Designing a minibinder against a Bacteroidota phosphoglycolate phosphatase

The target was phosphoglycolate phosphatase from Bacteroidota, or possibly one domain of it.

Target sequence: MINFTGIKTIFWDFDGVIMDSMPIRDQGFIEILKDYPEDLVTQLLAYHKANGGLSRYVKFRYFFEEILKEKVSDAEVEQLANKFSTIMLKKLKNPDFLINQTVKFIQEHHENYQMFIVSGSEQSELREICKSVGIAKYFKGIFGSPTPKNQLVKNLIKKENINASKAILIGDSINDFEAAKVNKITFYGFNNPELKSVSLNYIQNFKEI

The starting binder had 76 residues: MRSSGDFDDWLDRGEYEDFFLAFRYYVLGKNPELRERFRGDPEFEEFLREMMERYFNGDLDDEDLREELEEFLERR

Modelled complex:
């Protein structure tokens, strides 16, 4: 049984923890790059998964320059990145993609904890999505890229005078584990069984809490 | 990866430039006309790098950044 007794602060990842958004982001890249060979787009998806903190501008530039080995202008990359952003805002402002067990826990317990979102998603996009799907009100703050996730946590611990020994980070990626580790807060994995090999704590179901 | 990993690791040049590109896109993505107006402008680039460091350190939020950009434009 997982026990949050004594915990005062929860840092929440967004993608894969609060919203089942990563398949939708993958679809966005596939849709935009549909005229390119699938195996090359698959390489981009692998790069995207490994580099959640990098902007979509950097990811599209990587696709052309490193995967395709072709020149691309800044204007062409910007146009693709803007199209991706438009698709994401259209698709992810949809409460059906919220992960029900996570949101139910947040709704039932938000008054018991100081809650923040710290995400690899672009901050202004993230804030708009959270507002649109009705969850923004549960968080003291919502933070995203371009600021690196480990830095977002560090800044909040300092600014909010958070006791790291009474704070946790709940995430679905190795990037979340590392952000917790460098900030000396306890990590809980969720929604990714691969994390069981690196994390001492793992949430199978929020009903266990 | 960064076994010692914290914010200071991105200052080691290669990662710094990737984060600067991400920041520049974030700021100019909402103001695309400024991208062409200030292309290759060293004063504007220096301004953005200063803003990025303050922003990443948590000294500025999005509203503060907007105000700083407006003030820079008024001087130009």
């Amino acid at each position: 049984m997982i026990n949050f007794t004594g915990i005062k602060t929860i840092f929440w990842d967004f993608d894969g923890v609060i919203m089942d958004s990563m398949p939708i982001r993958d679809q966005g890249f596939i849709e935009i790059l549909k005229d390119y060979p699938e195996d090359l787009v698959t390489q981009l998806l692998a790069y995207h998964k490994a580099n959640g903190g990098l902007s979509r501008y950097v990811k599209f530039r990587y696709f052309f320059e490193e995967i395709l080995k072709e020149k691309v202008s800044d204007a062409e990359v910007e146009q693709l990145a803007n199209k991706f952003s438009t698709i994401m805002l259209k698709k992810l402002k949809n409460p059906d993609f919220l992960i029900n067990q996570t949101v139910k826990f947040i709704q039932e317990h938000h008054e018991n904890y100081q809650m923040f979102i710290v995400s690899g998603s672009e901050q202004s996009e993230l804030r708009e999505i959270c507002k649109s799907v009705g969850i923004a009100k549960y968080f003291k703050g919502i933070f995203g890229s371009p600021t690196p996730k480990n830095q977002l946590v560090k800044n909040l611990i300092k600014k909010e005078n958070i006791n790291a020994s009474k704070a946790i980070l709940i995430g679905d990626s190795i990037n979340d584990f590392e952000a917790a580790k460098v900030n000396k807060i306890t990590f809980y994995g969720f929604n990714n069984p691969e994390l069981k090999s690196v994390s001492l704590n793992y949430i199978q179901n929020f009903k266990e809490i | 990866m960064r076994s010692s990993g914290d914010f200071d690791d991105w200052l080691d040049r290669g990662e710094y430039e990737d984060f600067f590109l991400a920041f520049r896109y974030y700021v100019l993505g909402k103001n695309p006309e400024l991208r062409e107006r200030f292309r290759g402008d060293p004063e504007f680039e220096e301004f953005l790098r200063e803003m990025m460091e303050r922003y990443f350190n948590g000294d500025l939020d999005d509203e503060d950044l907007r105000e700083e950009l407006e003030e820079f434009l008024e001087r130009r």

The site combined a loop offering nonpolar surface (target P146, T147 and P148), a polar stretch (target E122 to R127) and a helical patch (target R56, Y57, E78, A81 and N82). Binder F19, F23, Y55 and F56 rested on the loop, binder Y26, K30, D61 and D62 met the polar stretch, and binder Y25 and R35 faced the patch. All structures and outcomes here were computed rather than measured, so real binding may differ.

Each variant was built on the best design so far, called the reference, and compared with it. Residues below belong to the binder unless marked as the target's.

1. R35->M, in helix 3, ranked far worse than the starting design. The arginine had lain against target E78 and formed a salt bridge with it. The variant could not be placed reliably on the target, so it was unclear whether the missing charge or the methionine itself mattered.

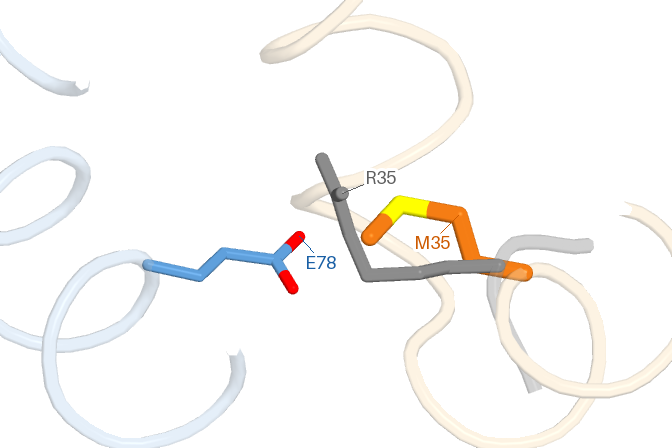
R35->M beside target E78, overlaid on the reference pose, with the old side chain gray, the new one orange and the target blue. Each close-up shows one of several predicted models, with close polar atoms joined by dashes; some don't hold up in repeat predictions, and the text doesn't count them.

2. With D62->M, in helix 5, predicted affinity fell sharply. Aspartate had made a hydrogen bond to target Q123 and a salt bridge to target R127, whereas methionine found no lasting partner. The binder shifted, moving F23 off target P146 and Y25 from target A81 toward target R61 and D74. The carboxylate probably helped hold the binder in register.

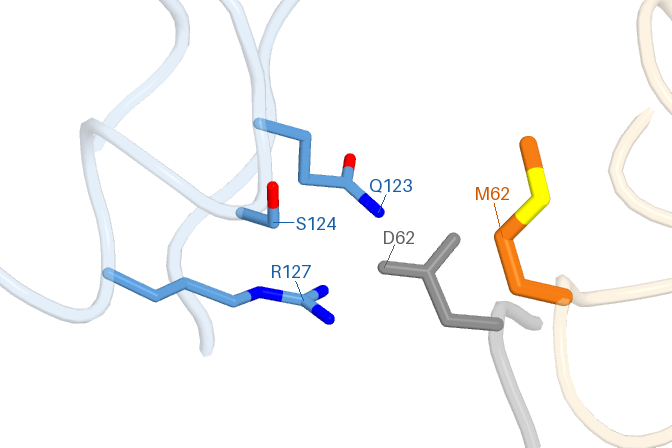
D62->M with target Q123, S124 and R127.

3. The loop substitution G58->P was predicted to weaken binding greatly. Proline settled against target N155, which glycine had only grazed, but Y26 lost its hold on target Q123 and S124. A stiffer backbone may have disturbed the fit more than new contacts could repay.

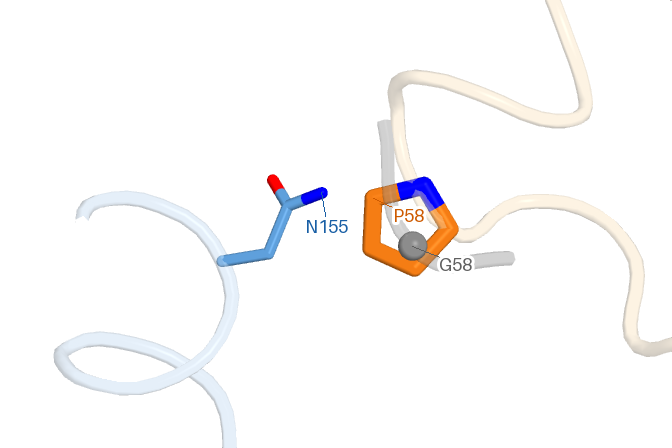
G58->P with target N155.

4. R66->E, in helix 5, ranked worse. Neither side chain kept a contact with the target, yet the hydrogen bonds from Y25 to target N82 and from Y26 to target S124 disappeared. The charge reversal presumably acted indirectly.

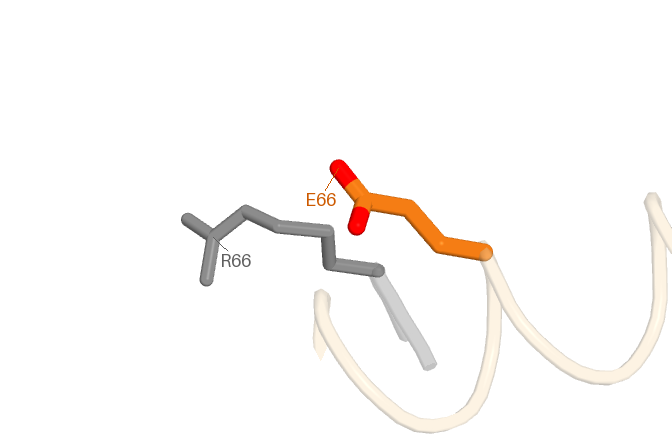
R66->E, with no target residue near enough to show.

5. F56->Y, in helix 4, was expected to hurt badly. Phenylalanine had covered target P146, T147 and P148 while its backbone hydrogen-bonded to target N155. Tyrosine gave no dependable pose, suggesting that this largely nonpolar contact could not accommodate an added hydroxyl.

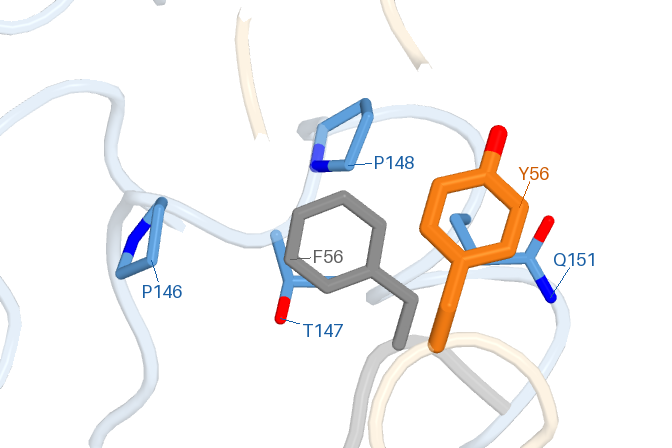
F56->Y overlaid on the reference pose, with target P146, T147, P148 and Q151.

6. Together, S4->L, F19->S and F56->E ranked far worse. S4, in a loop, had no regular partner, but both phenylalanines had leaned on target P148. No convincing complex emerged. Replacing two rings with polar groups was the likely cause, although the substitutions were not separated.

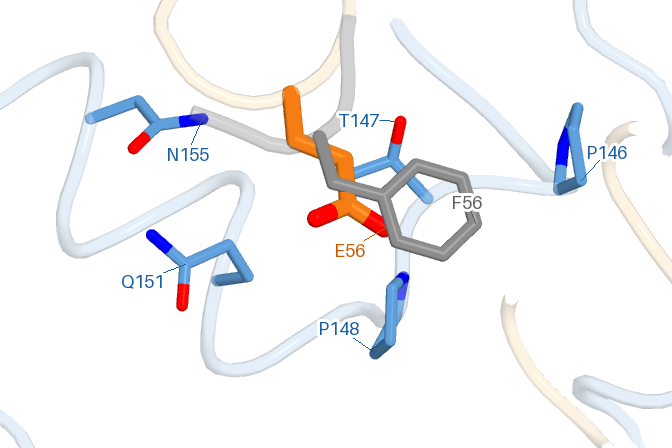
F56->E overlaid on the reference pose, with target P146 to P148, Q151 and N155.

7. P32->H, in helix 3, was predicted to bind much worse. Proline had made no stable target contact, and the variant's placement was uncertain, so contacts did not explain the result.

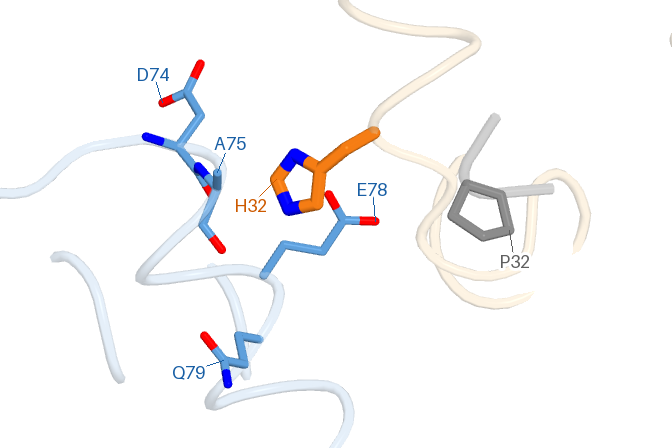
P32->H overlaid on the reference pose, with target D74, A75, E78 and Q79.

8. With Y25->F, K30->R and N57->L, predicted affinity rose. In helix 2, F25 gave up tyrosine's hydrogen bonds to target A81 and N82, but kept its packing and extended it to target E78 and N82. In the following loop, R30 retained the hydrogen bond to target S124 and added a salt bridge to target E122, plausibly through arginine's longer reach. L57, in helix 4, only brushed target Q151 and N155, as asparagine had. No single substitution could be credited, and all three entered the new reference.

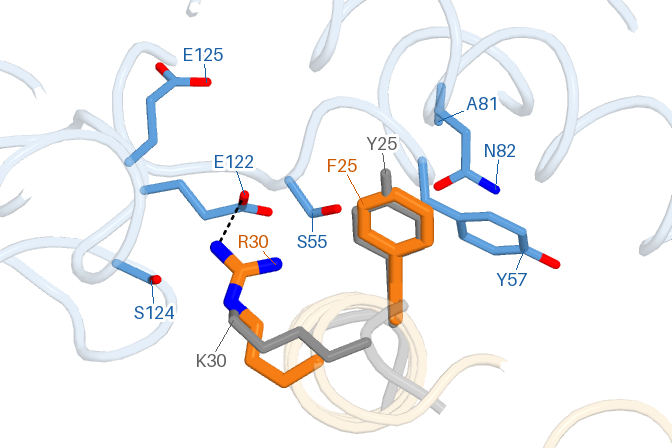
Y25->F and K30->R with target residues including Y57, A81, N82, E122 and S124.

9. R2->L, F56->M and L57->D ranked far worse than this reference. M56 still reached target P146 and T147 but not target P148, and a salt bridge between R24 and target E78 was lost. Positions 2 and 57 made only glancing contacts. A flexible methionine may have covered the target loop less well than a flat ring, though its share was uncertain.

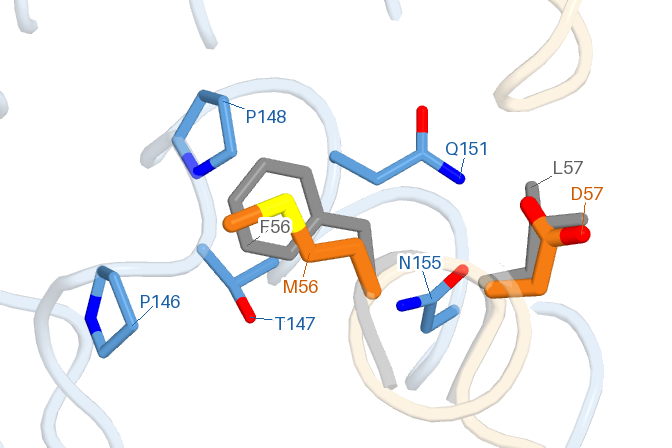
F56->M and L57->D with target P146 to P148, Q151 and N155.

10. D8->E, in helix 1, was predicted to weaken binding severely. Neither acid engaged the target, yet R24 lost its bridge to target E78, F25 left target R56, and Y26 lost its hydrogen bond to target S124. The contacts did not reveal how one extra methylene could reach so far.

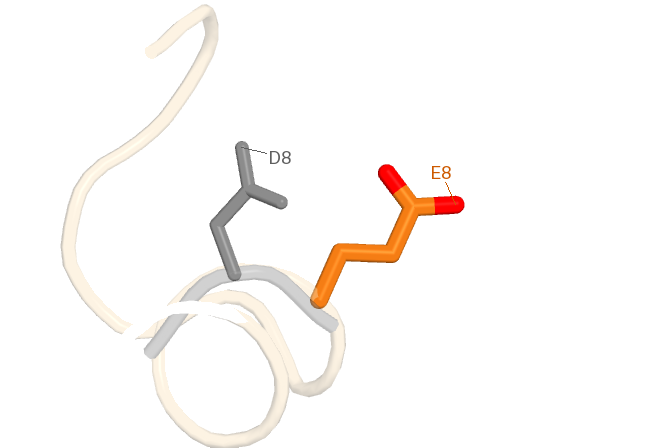
D8->E, with no target residue within drawing distance.

11. D6->R, also in helix 1, was expected to hurt. Aspartate had formed a salt bridge with target K154, while arginine merely skimmed target Q151. Putting a positive charge near that lysine probably removed a useful attraction.

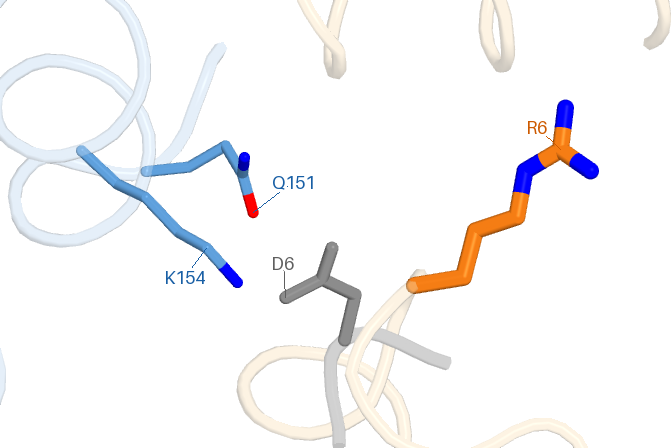
D6->R with target Q151 and K154.

12. Combining L21->F, F56->S and L57->S made predicted affinity fall steeply. L21, in helix 2, had lightly touched target Y57, and L57 was similarly peripheral. The variant had no trustworthy pose. Loss of the F56 ring was a reasonable suspect, but was not isolated.

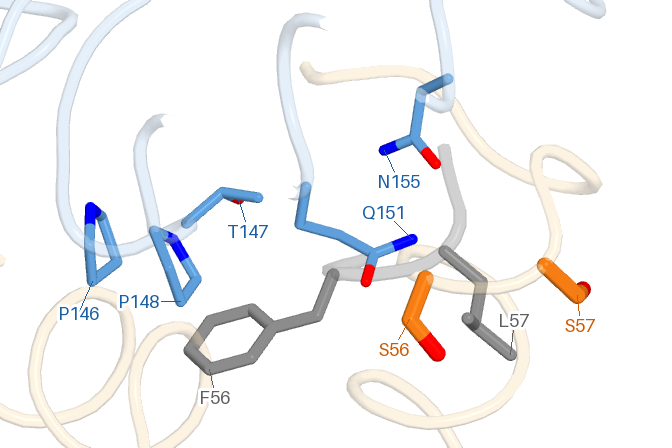
F56->S and L57->S overlaid on the reference pose, with target P146 to P148, Q151 and N155.

13. L57->D alone ranked worse. Aspartate stayed at the edge of target Q151 and N155 and approached target K158 without forming a salt bridge. Its poorer helix propensity may have mattered. The loss was smaller than in variant 9, suggesting that R2->L or F56->M had contributed there.

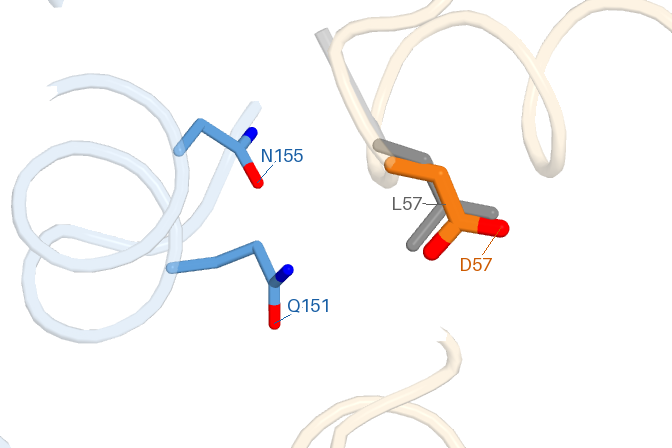
L57->D with target Q151 and N155.

14. R35->A was predicted to strengthen binding. Alanine gave up the salt bridge and scarcely reached target E78. However, R39 gained a bridge to target D74 and the G29 backbone hydrogen-bonded to target N82, although E36 came close to the like charge of target E78. A small side chain may have let this region settle in a way the longer methionine had not, though variant 1 had a different background. This variant became the reference.

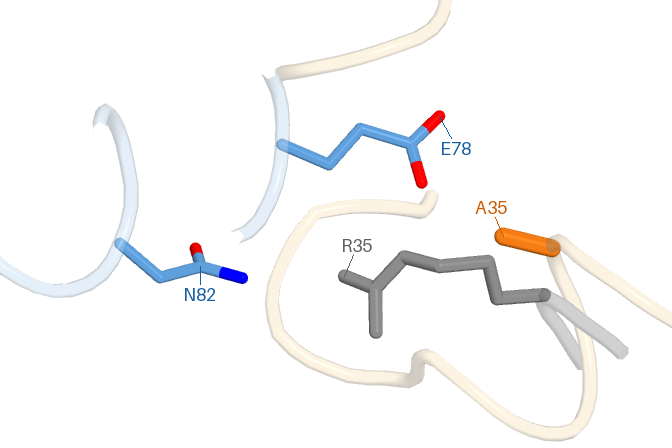
R35->A with target E78 and N82.

15. M1->R, F25->Q and F56->S were predicted to bind far worse. Position 1 stayed out of the interface. Q25 kept only target Y57 and E78 from the ring's broad footprint, S56 retained just its backbone hydrogen bond, and R30 lost its bridge to target E122. F19 spread onto target P146 and T147, apparently too little to replace the two rings.

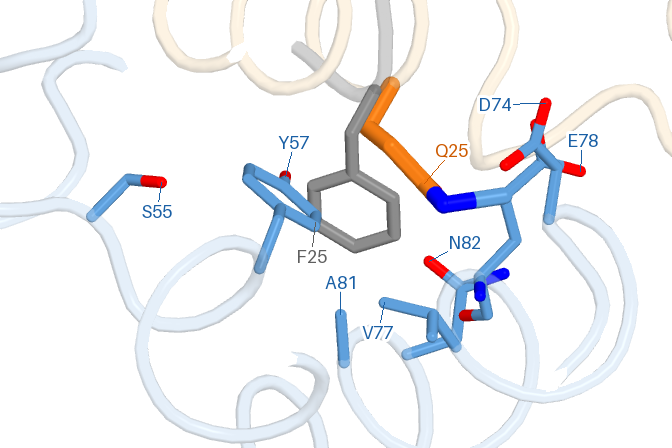
F25->Q with target residues including Y57, E78, A81 and N82.

16. R30->Q, A35->R and D61->Q ranked worse. The two loop glutamines lost the salt bridges to target E122 and R127, along with a hydrogen bond to target Q123. The restored R35 hydrogen-bonded to target N82, while G29 no longer did. Both lost charge pairing and renewed bulk at position 35 could have contributed.

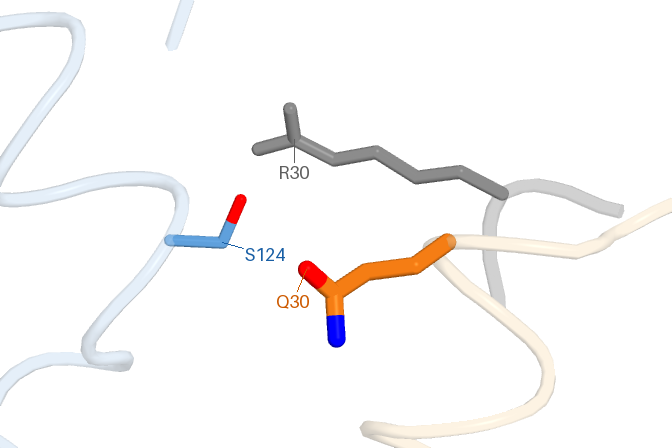
R30->Q with target S124, the reference binder overlaid on the variant's pose.

The best design was variant 14, which carried Y25->F, K30->R, R35->A and N57->L. It ranked far better than the start, and its interface was predicted with confidence.

Final sequence: MRSSGDFDDWLDRGEYEDFFLAFRFYVLGRNPELAERFRGDPEFEEFLREMMERYFLGDLDDEDLREELEEFLERR

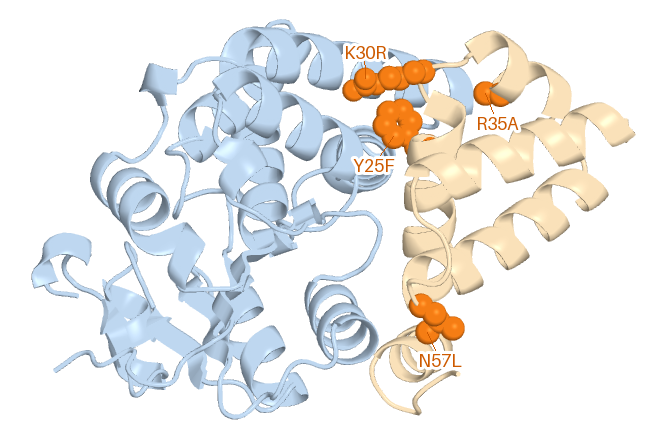
The final complex, with the target pale blue, the binder pale orange and side chains that differ from the start as orange spheres.

The predictions favored an aromatic core bordered by complementary charges. W10, F19, Y55 and F56 covered the target loop from P146 to P148, Y26 linked that loop to the polar stretch, and F25 spread across the helical patch. Phenylalanine looked especially important at position 56: every variant replacing it ranked far worse, although only tyrosine was tested alone.

Around this core, the predictions favored acids at 61 and 62 facing target Q123 and R127, arginine at 30 facing target E122, and arginines at 24 and 39 facing the acidic surface of target D74 and E78. Position 35 did best with a small alanine, even at the cost of a salt bridge. They disfavored polar replacements for the rings, removal of the charges facing the polar stretch, arginine at 6, aspartate at 57 and proline at 58. Even positions without steady target contacts, such as 8, 32 and 66, could not be assumed free to change.